How does a small helical protein hold on to a surface that is greasy in the middle and charged around the edges? That is the problem posed by this site on a Burkholderiales acetyl-CoA synthetase, whose sequence here may be a single domain. The target's Phe52, Met53, Leu56 and Leu63 offer hydrophobic surface, while Arg74, Glu75, Asp168 and Glu171 need water or polar partners.

Target: MATEDPISCMPPVALKLRDGRWVTVRPVRGDDGDALQAAVGRLSLQSRYSRFMTALHTVPDALLESATHPIAEREFALVVTSDDGAGDRIVAGCRFAPAGHDSQCEFAVTVDDAWQGLGLAKQLMLRLIDSAKAYGYRGIEGHVLASNMAMRGLARHLGFRDSPQPGDWTERLVSLALDGSDGSGVHEAAHP

Starting binder: SASEELRRFRNRVLARLAREFARELLDEGGLSPQQVIRVVRHFFSLFGFPDAGPVVREFLRRQ

Backbone model:
């Protein structure tokens, strides 16, 4: 019998975006495989993702299993859905998993191009931070393209430090301390 | 714990896939090893396996 923690069983929440559109934010479910497969195909990320998906033809089952069955009390995943008349369509998501050292977790956030600029990434990041604290992580980190000024700015606004990634000038490491001390140094992280 | 053992087993499978994927990307050409590491890490992070980056980095360092 799989153990479910209360955070991963939270009910769906309706959210009105800046442009008036409605979405539902909810934990990922075991039956989201087809919707996730479709969402990855639509990401329309830069040319390197297109080649990546072409080479694979489909997302391997082990990856879909990982994505739809986060390990209780260690991993956390939300999807954001929009009802487009043909059923729920995943338009964004976020997750974290252990980073493998010092009680740290690593997050990822993805928002479909058509849904960017509407406040959704901030909403997802706030939920990631709250859930990482509730799971007992002492820190949360992520890798952001150096050119993604919107996500870097949001991370700094939320108190993350933005650091160089050794050996890769195209990426930044953003990190936030979550343990007992006040980790919300937004101004300090954004300035000198 | 049983959950941690399950996660470790799953992650061994995902690590193997990440190395295979990195090999395929390198064999197709057009990407440097650093670019391959970044692509694989980002893709696998979307599916809950951020450790793919370190796994692939170590794998490619041995090349």
């Amino acid at each position: 019998m799989a153990t479910e923690d209360p955070i991963s069983c939270m009910p769906p929440v309706a959210l009105k975006l800046r442009d008036g559109r409605w979405v539902t934010v909810r934990p990922v479910r075991g039956d989201d495989g087809d919707a996730l497969q479709a969402a990855v195909g639509r990401l329309s990320l830069q040319s390197r993702y297109s080649r990546f998906m072409t080479a694979l033809h489909t997302v391997p089952d082990a990856l879909l299993e990982s994505a739809t069955h986060p390990i209780a009390e260690r991993e956390f995943a939300l999807v954001v859905t929009s009802d487009d008349g043909a059923g729920d369509r995943i338009v964004a998501g976020c997750r974290f998993a252990p980073a493998g050292h010092d009680s740290q977790c690593e997050f990822a956030v993805t928002v479909d191009d058509a849904w960017q600029g509407l406040g959704l990434a901030k909403q997802l990041m706030l939920r990631l931070i709250d859930s990482a604290k509730a799971y007992g992580y002492r820190g949360i980190e992520g890798h952001v393209l150096a050119s993604n000024m919107a996500m870097r700015g949001l991370a700094r606004h939320l108190g993350f430090r933005d650091s160089p990634q050794p050996g890769d000038w195209t990426e930044r490491l953003v990190s936030l301390a979550l343990d007992g001390s006040d980790g919300s140094g937004v101004h300090e992280a954004a300035h000198p | 714990s049983a959950s941690e053992e399950l996660r470790r087993f799953r992650n061994r499978v995902l690590a193997r896939l990440a190395r295979e994927f990195a090999r395929e990307l390198l064999d197709e050409g057009g990407l440097s090893p650093q670019q391959v590491i970044r692509v694989v890490r980002h893709f696998f992070s979307l599916f809950g396996f951020p450790d793919a980056g370190p796994v692939v980095r170590e794998f490619l360092r041995r090349q």

The 63-residue binder begins with its first helix reaching from the target's Arg74 to Phe52. Its second helix sets phenylalanines against the hydrophobic patch and arginines near Glu171. Every structure and outcome here comes from computer prediction, with no laboratory measurement behind it. Each variant is built from the running best and compared with it.

Is there a predicted binding penalty from E4M and F47L?

Result: Yes, a large one. The model cannot place this variant reliably. Binder Glu4 had a salt bridge with target Arg74, which methionine cannot make. Binder Phe47 lay against target Val40, Val59, Leu63 and Ala67, a pocket that leucine may underfill. Either change could be responsible.

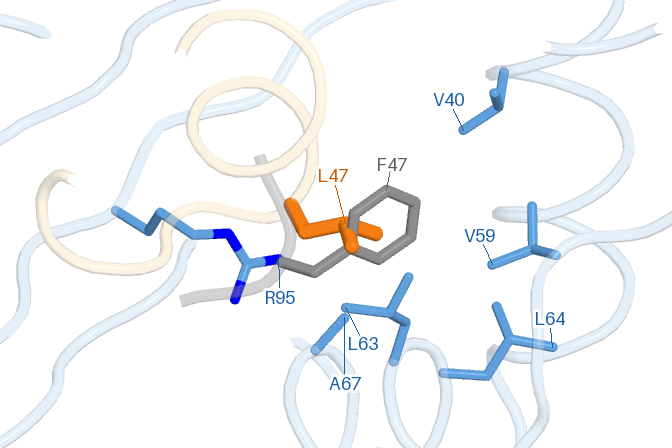
F47L laid onto the earlier pose near target Val40, Val59, Leu63 and Ala67, with the old side chain gray, the new one orange and target residues blue. Throughout, dashed lines are the polar contacts of just the one model drawn; the description keeps to bonds found in a majority of the models.

Should we expect S3K and E4D to boost binding?

Result: No, expect a steep decline. No dependable pose emerges. Binder Ser3 only grazed target Ile71, and lysine adds length and positive charge near target Arg74. Aspartate keeps the charge at binder position 4 with less reach. The old contacts don't settle which matters.

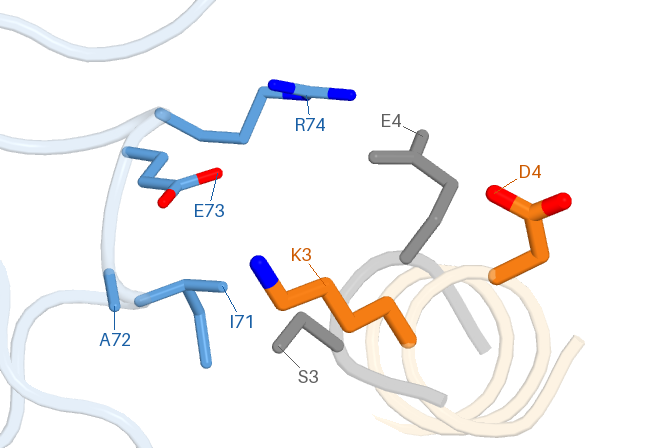
S3K and E4D laid onto the earlier pose beside target Ile71 and Arg74.

Is the L25F, F47M variant a predicted gain, loss or neutral for binding?

Result: A large loss, with the binding mode left uncertain. Binder Leu25 rested on target Phe52, where a ring may crowd it, and flexible methionine replaces the binder's rigid Phe47. Both replacements for Phe47 accompany large losses, suggesting that its pocket prefers a ring, though neither comes alone.

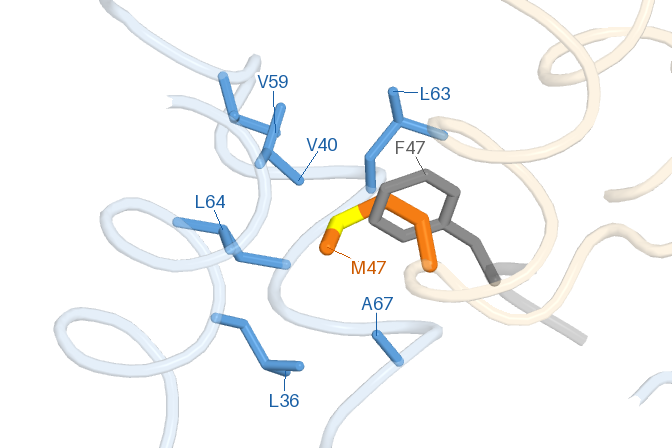
F47M among target Val40, Val59, Leu63 and Ala67.

Do R38F and G48T carry a predicted binding penalty?

Result: Yes, they do. Binder Arg38 touched target Leu145 and Glu171 and hydrogen-bonded to Thr170. Phenylalanine meets target Tyr49 and Leu145 but cannot supply that bond. Binder Thr48 leans on target Arg95 and Ala97, which glycine only brushed, while binder Leu14 loses target Ala62. The added packing may not repay the lost polar contact.

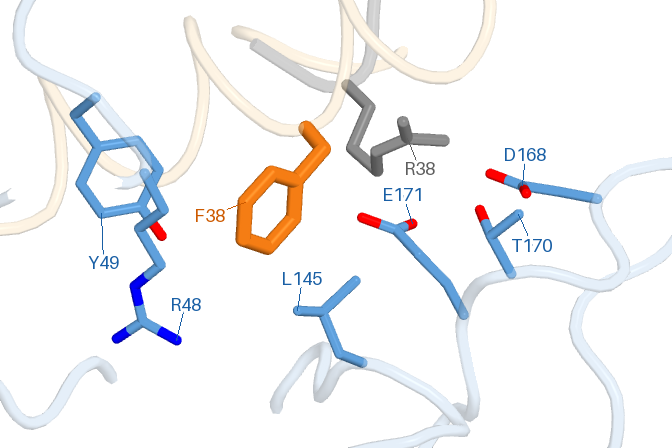
R38F with target Tyr49, Leu145, Thr170 and Glu171.

Are L31I and L46V likely to boost binding?

Result: No, a sharp drop is predicted. The variant has no trustworthy pose. Binder Leu31 hardly met target Arg51, but Leu46 sat against target Thr110 and made a backbone hydrogen bond to Arg95. Valine is shorter and less comfortable in a helix, so it might disturb both contacts.

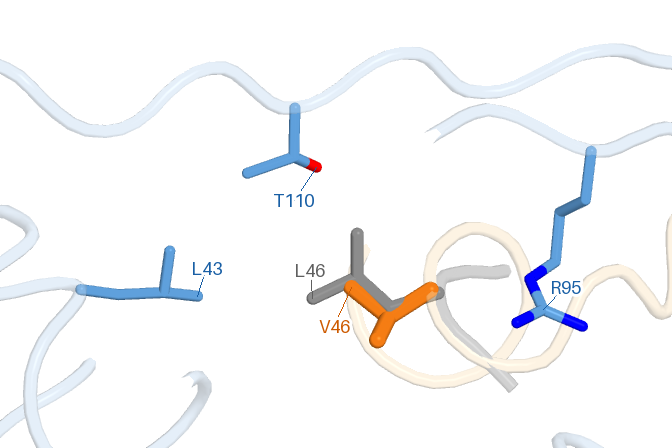
L46V laid onto the earlier pose near target Leu43, Arg95 and Thr110.

Gain, loss or neutral: what is the binding forecast for L25I with F44I?

Result: A heavy loss, and the model is unsure where the binder sits. Binder Leu25 contacted target Phe52, and binder Phe44 contacted target Leu63. Isoleucine keeps both positions hydrophobic but branches close to the backbone, so shape or helix stability may be the problem.

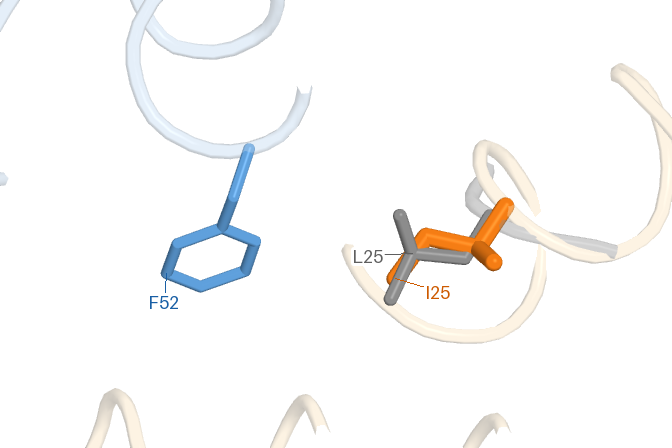
L25I laid onto the earlier pose next to target Phe52.

Any modelled cost to binding from R7D and F43M?

Result: Yes, a penalty, and the pose becomes unreliable. Binder Arg7 lay along target Ile71 and Pro98, and aspartate both shortens it and reverses its charge. Binder Phe43 spanned target Phe52, Met53, Leu56 and Leu63, a spread that methionine may cover less well.

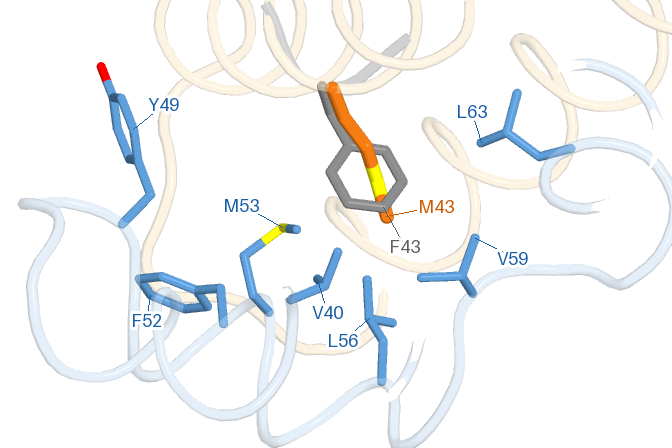
F43M facing target Phe52, Met53, Leu56 and Leu63.

Should V13I and F21L be expected to strengthen binding?

Result: No, expect it to fall a long way. The prediction settles on no convincing arrangement. Binder Val13 was only marginally in contact with target Ala62, whereas Phe21 pressed against target Phe52 and Leu56. Losing that ring is a plausible cause, though an effect of the bulkier Ile13 can't be excluded.

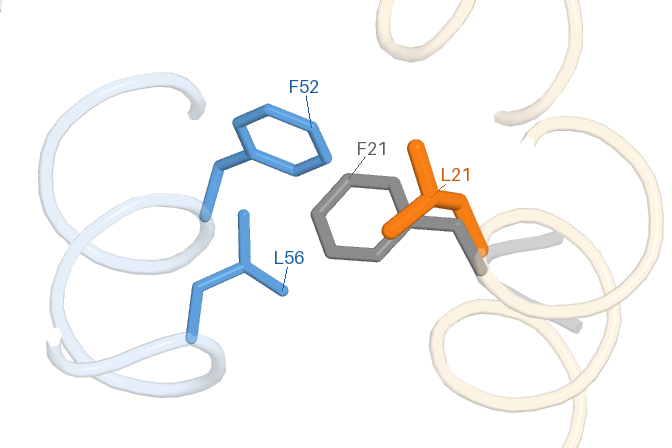
F21L laid onto the earlier pose beside target Phe52 and Leu56.

Does the model call F21Y with G29Y a gain, a loss or neutral for binding?

Result: A gain. Binder Tyr21 keeps target Leu56 and trades Phe52 for Pro60. Binder Gly29 merely skimmed target Arg51, but Tyr29 covers target Phe52 and Ala55. Elsewhere, binder Val39 picks up target Tyr49, and binder Phe43 lets go of Leu56. Burying more hydrophobic surface probably helps, although the tyrosines can't be credited separately. Both carry forward into the new running best.

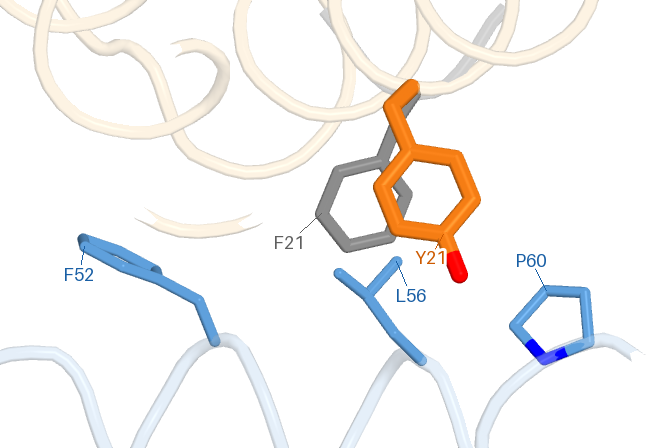
F21Y with target Phe52, Leu56 and Pro60.

Is a binding penalty expected from L17V and F43A?

Result: Yes, a severe one. Binder Val17 touches target Ala62 and Leu63, where leucine touched Pro60 and Leu63. Binder Phe43 had been against target Met53 and Leu63, while alanine scarcely reaches Leu56 and Leu63. The whole pose shifts: binder Arg7 moves from target Ile71 to Ala99 and Gly100, and binder Arg10 leaves Ser66. Shrinking both side chains likely leaves the center underpacked.

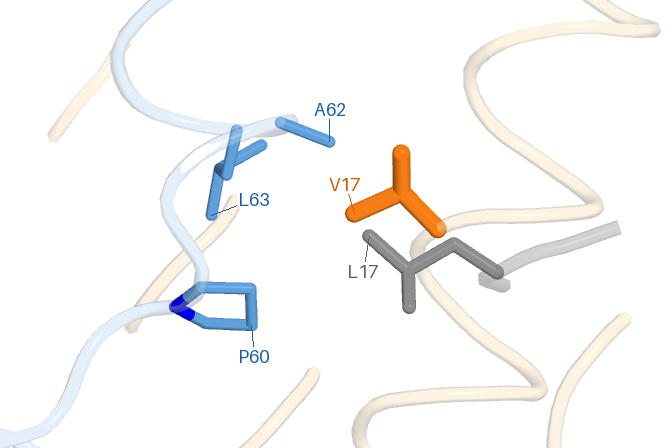
L17V near target Pro60, Ala62 and Leu63.

Can we expect a binding boost from Y21W and F44I?

Result: No, a major decline is predicted, with no credible pose. Binder Tyr21 fitted against target Leu56 and Pro60, where tryptophan may be too big. But F44I again removes the ring that met target Leu63, and it appears in both this loss and an earlier one, so tryptophan may not be to blame.

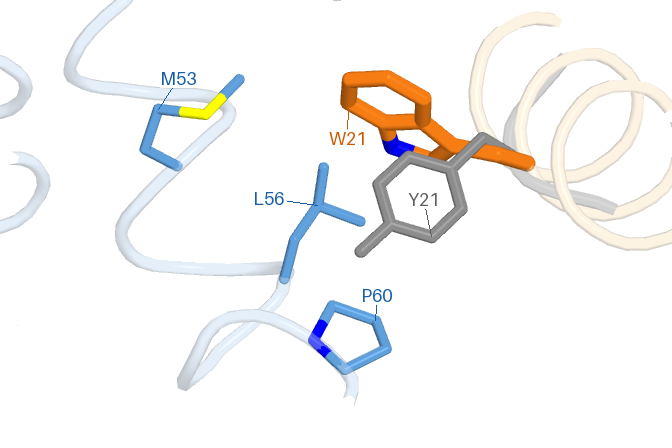
Y21W laid onto the earlier pose near target Met53, Leu56 and Pro60.

How should S45V with P50T be labelled for predicted binding: gain, loss or neutral?

Result: Gain. Binder Val45 nestles against target Glu106 and Ala108, which serine only approached. Binder Thr50 keeps proline's contacts with target Ala97 and Glu106 and adds a hydrogen bond to the Pro98 backbone, something proline cannot donate.

Binder Tyr21 now hydrogen-bonds to the backbone of target Phe52, and binder His42 meets target His143 and bonds to Glu171. In exchange, the binder's Tyr21, Val39 and Phe43 lose target Pro60, Tyr49 and Leu63, respectively. Snugger packing and new hydrogen bonds plausibly share the benefit. This variant becomes the running best, with both substitutions kept.

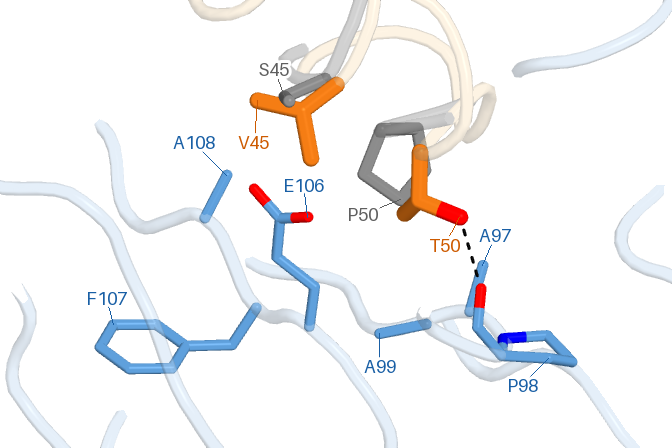
P50T and S45V beside target Ala97, Pro98, Glu106 and Ala108.

Do R7I and H42L come with a modelled binding penalty?

Result: Yes, a penalty. Binder Ile7 keeps target Ile71 and swaps Pro98 for Arg74. Binder Leu42 makes only glancing contact with target His143, Leu145 and Glu171, giving up histidine's hydrogen bond to Glu171. Binder Tyr21 also loses its bond to the target backbone. It regains target Pro60, and binder Arg38 bonds to target Tyr49, but these apparently don't compensate.

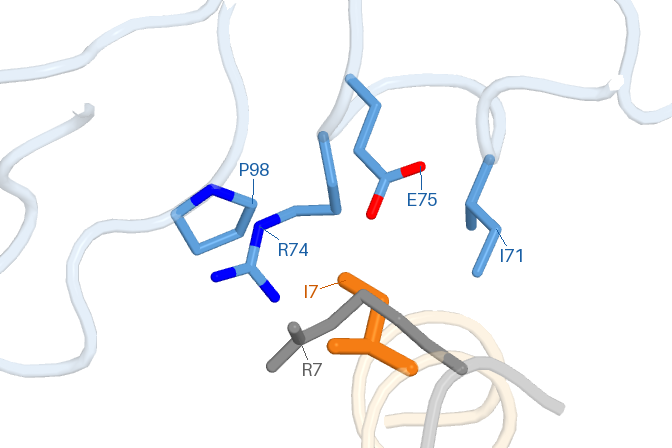
R7I with target Ile71, Arg74, Glu75 and Pro98.

Should we expect E4D and R7I to improve binding?

Result: No, expect essentially no change. Binder Asp4 preserves the salt bridge to target Arg74, and Ile7 contacts target Ile71, Arg74, Glu75 and Pro98. Among other adjustments, binder Ser3 bonds to the backbone of target Ala72, while binder Phe43 loses target Leu56. Both substitutions seem tolerable here, which casts suspicion on their earlier partners, S3K and H42L, without proving it. The running best stands.

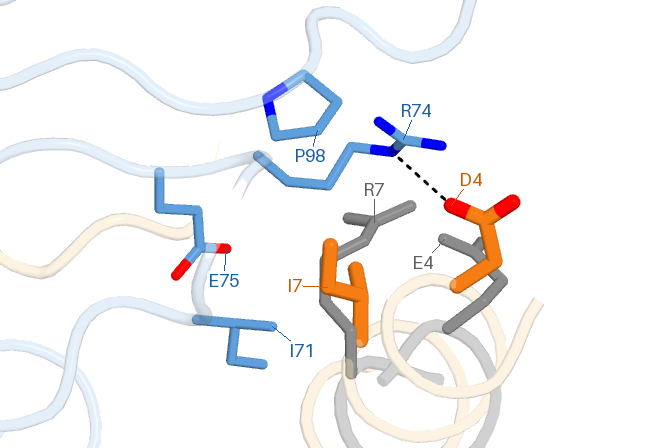
R7I and E4D near target Ile71, Arg74, Glu75 and Pro98.

Is the Q34R, R41I variant a computed gain, loss or neutral for binding?

Result: A large loss, and its placement is doubtful. Binder Gln34 touched target Asp168, so arginine looks like a reasonable match. However, binder Arg41 lay against target His143 and formed a salt bridge with Glu171, which isoleucine cannot replace. That missing charge pair is a likely, but unisolated, cause.

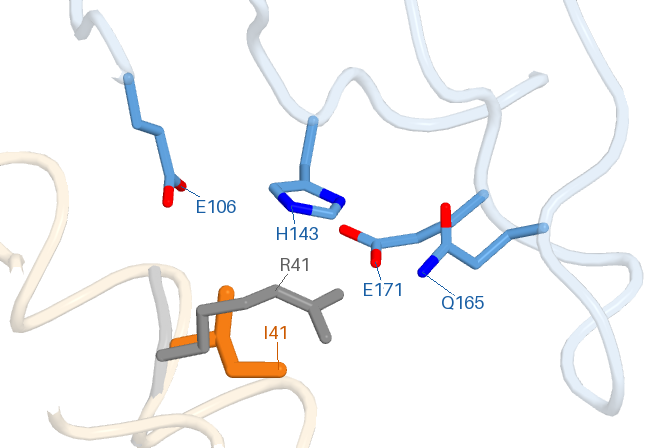
R41I laid onto the earlier pose near target Glu106, His143 and Glu171.

The best design overall carries F21Y, G29Y, S45V and P50T. It is predicted to bind far better than the start, and its modelled interface is confident.

Final binder: SASEELRRFRNRVLARLAREYARELLDEYGLSPQQVIRVVRHFFVLFGFTDAGPVVREFLRRQ

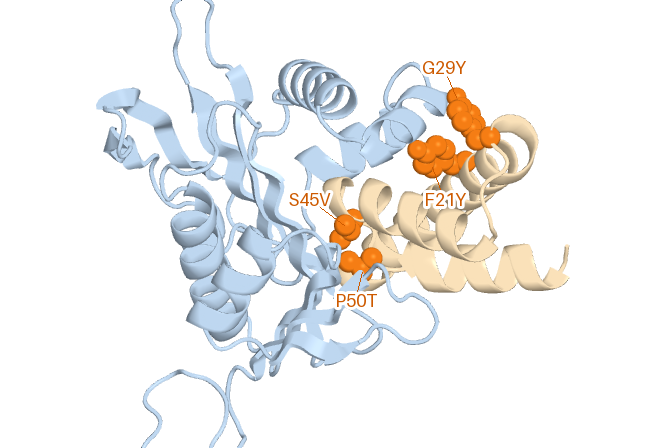
The final complex, with the target pale blue, the binder pale orange and side chains that differ from the start as orange spheres.

So what does this target want? Substitutions came in pairs, so single-position lessons remain inferences. At the hydrophobic center, the predictions favor keeping the binder's Phe43, Phe44 and Phe47 around target Met53, Leu56, Leu63 and Val40. Around target Phe52, they favor binder tyrosines at 21 and 29, with leucine at 25. Along the target's strands, they favor binder Val45 for packing, Leu46 with its backbone bond to Arg95, and Thr50 as a donor to the Pro98 backbone.

At the edges, the predictions favor polar partners: binder Arg38, Arg41 and His42 facing target Asp168, Thr170 and Glu171, binder Arg10 facing Glu75, and an acid at binder position 4 facing Arg74. Binder position 7 appears able to take arginine or isoleucine. They argue against shrinking the central rings, assuming that one hydrophobic shape can stand in for another, or trading the polar side chains near target Glu171 for greasy ones.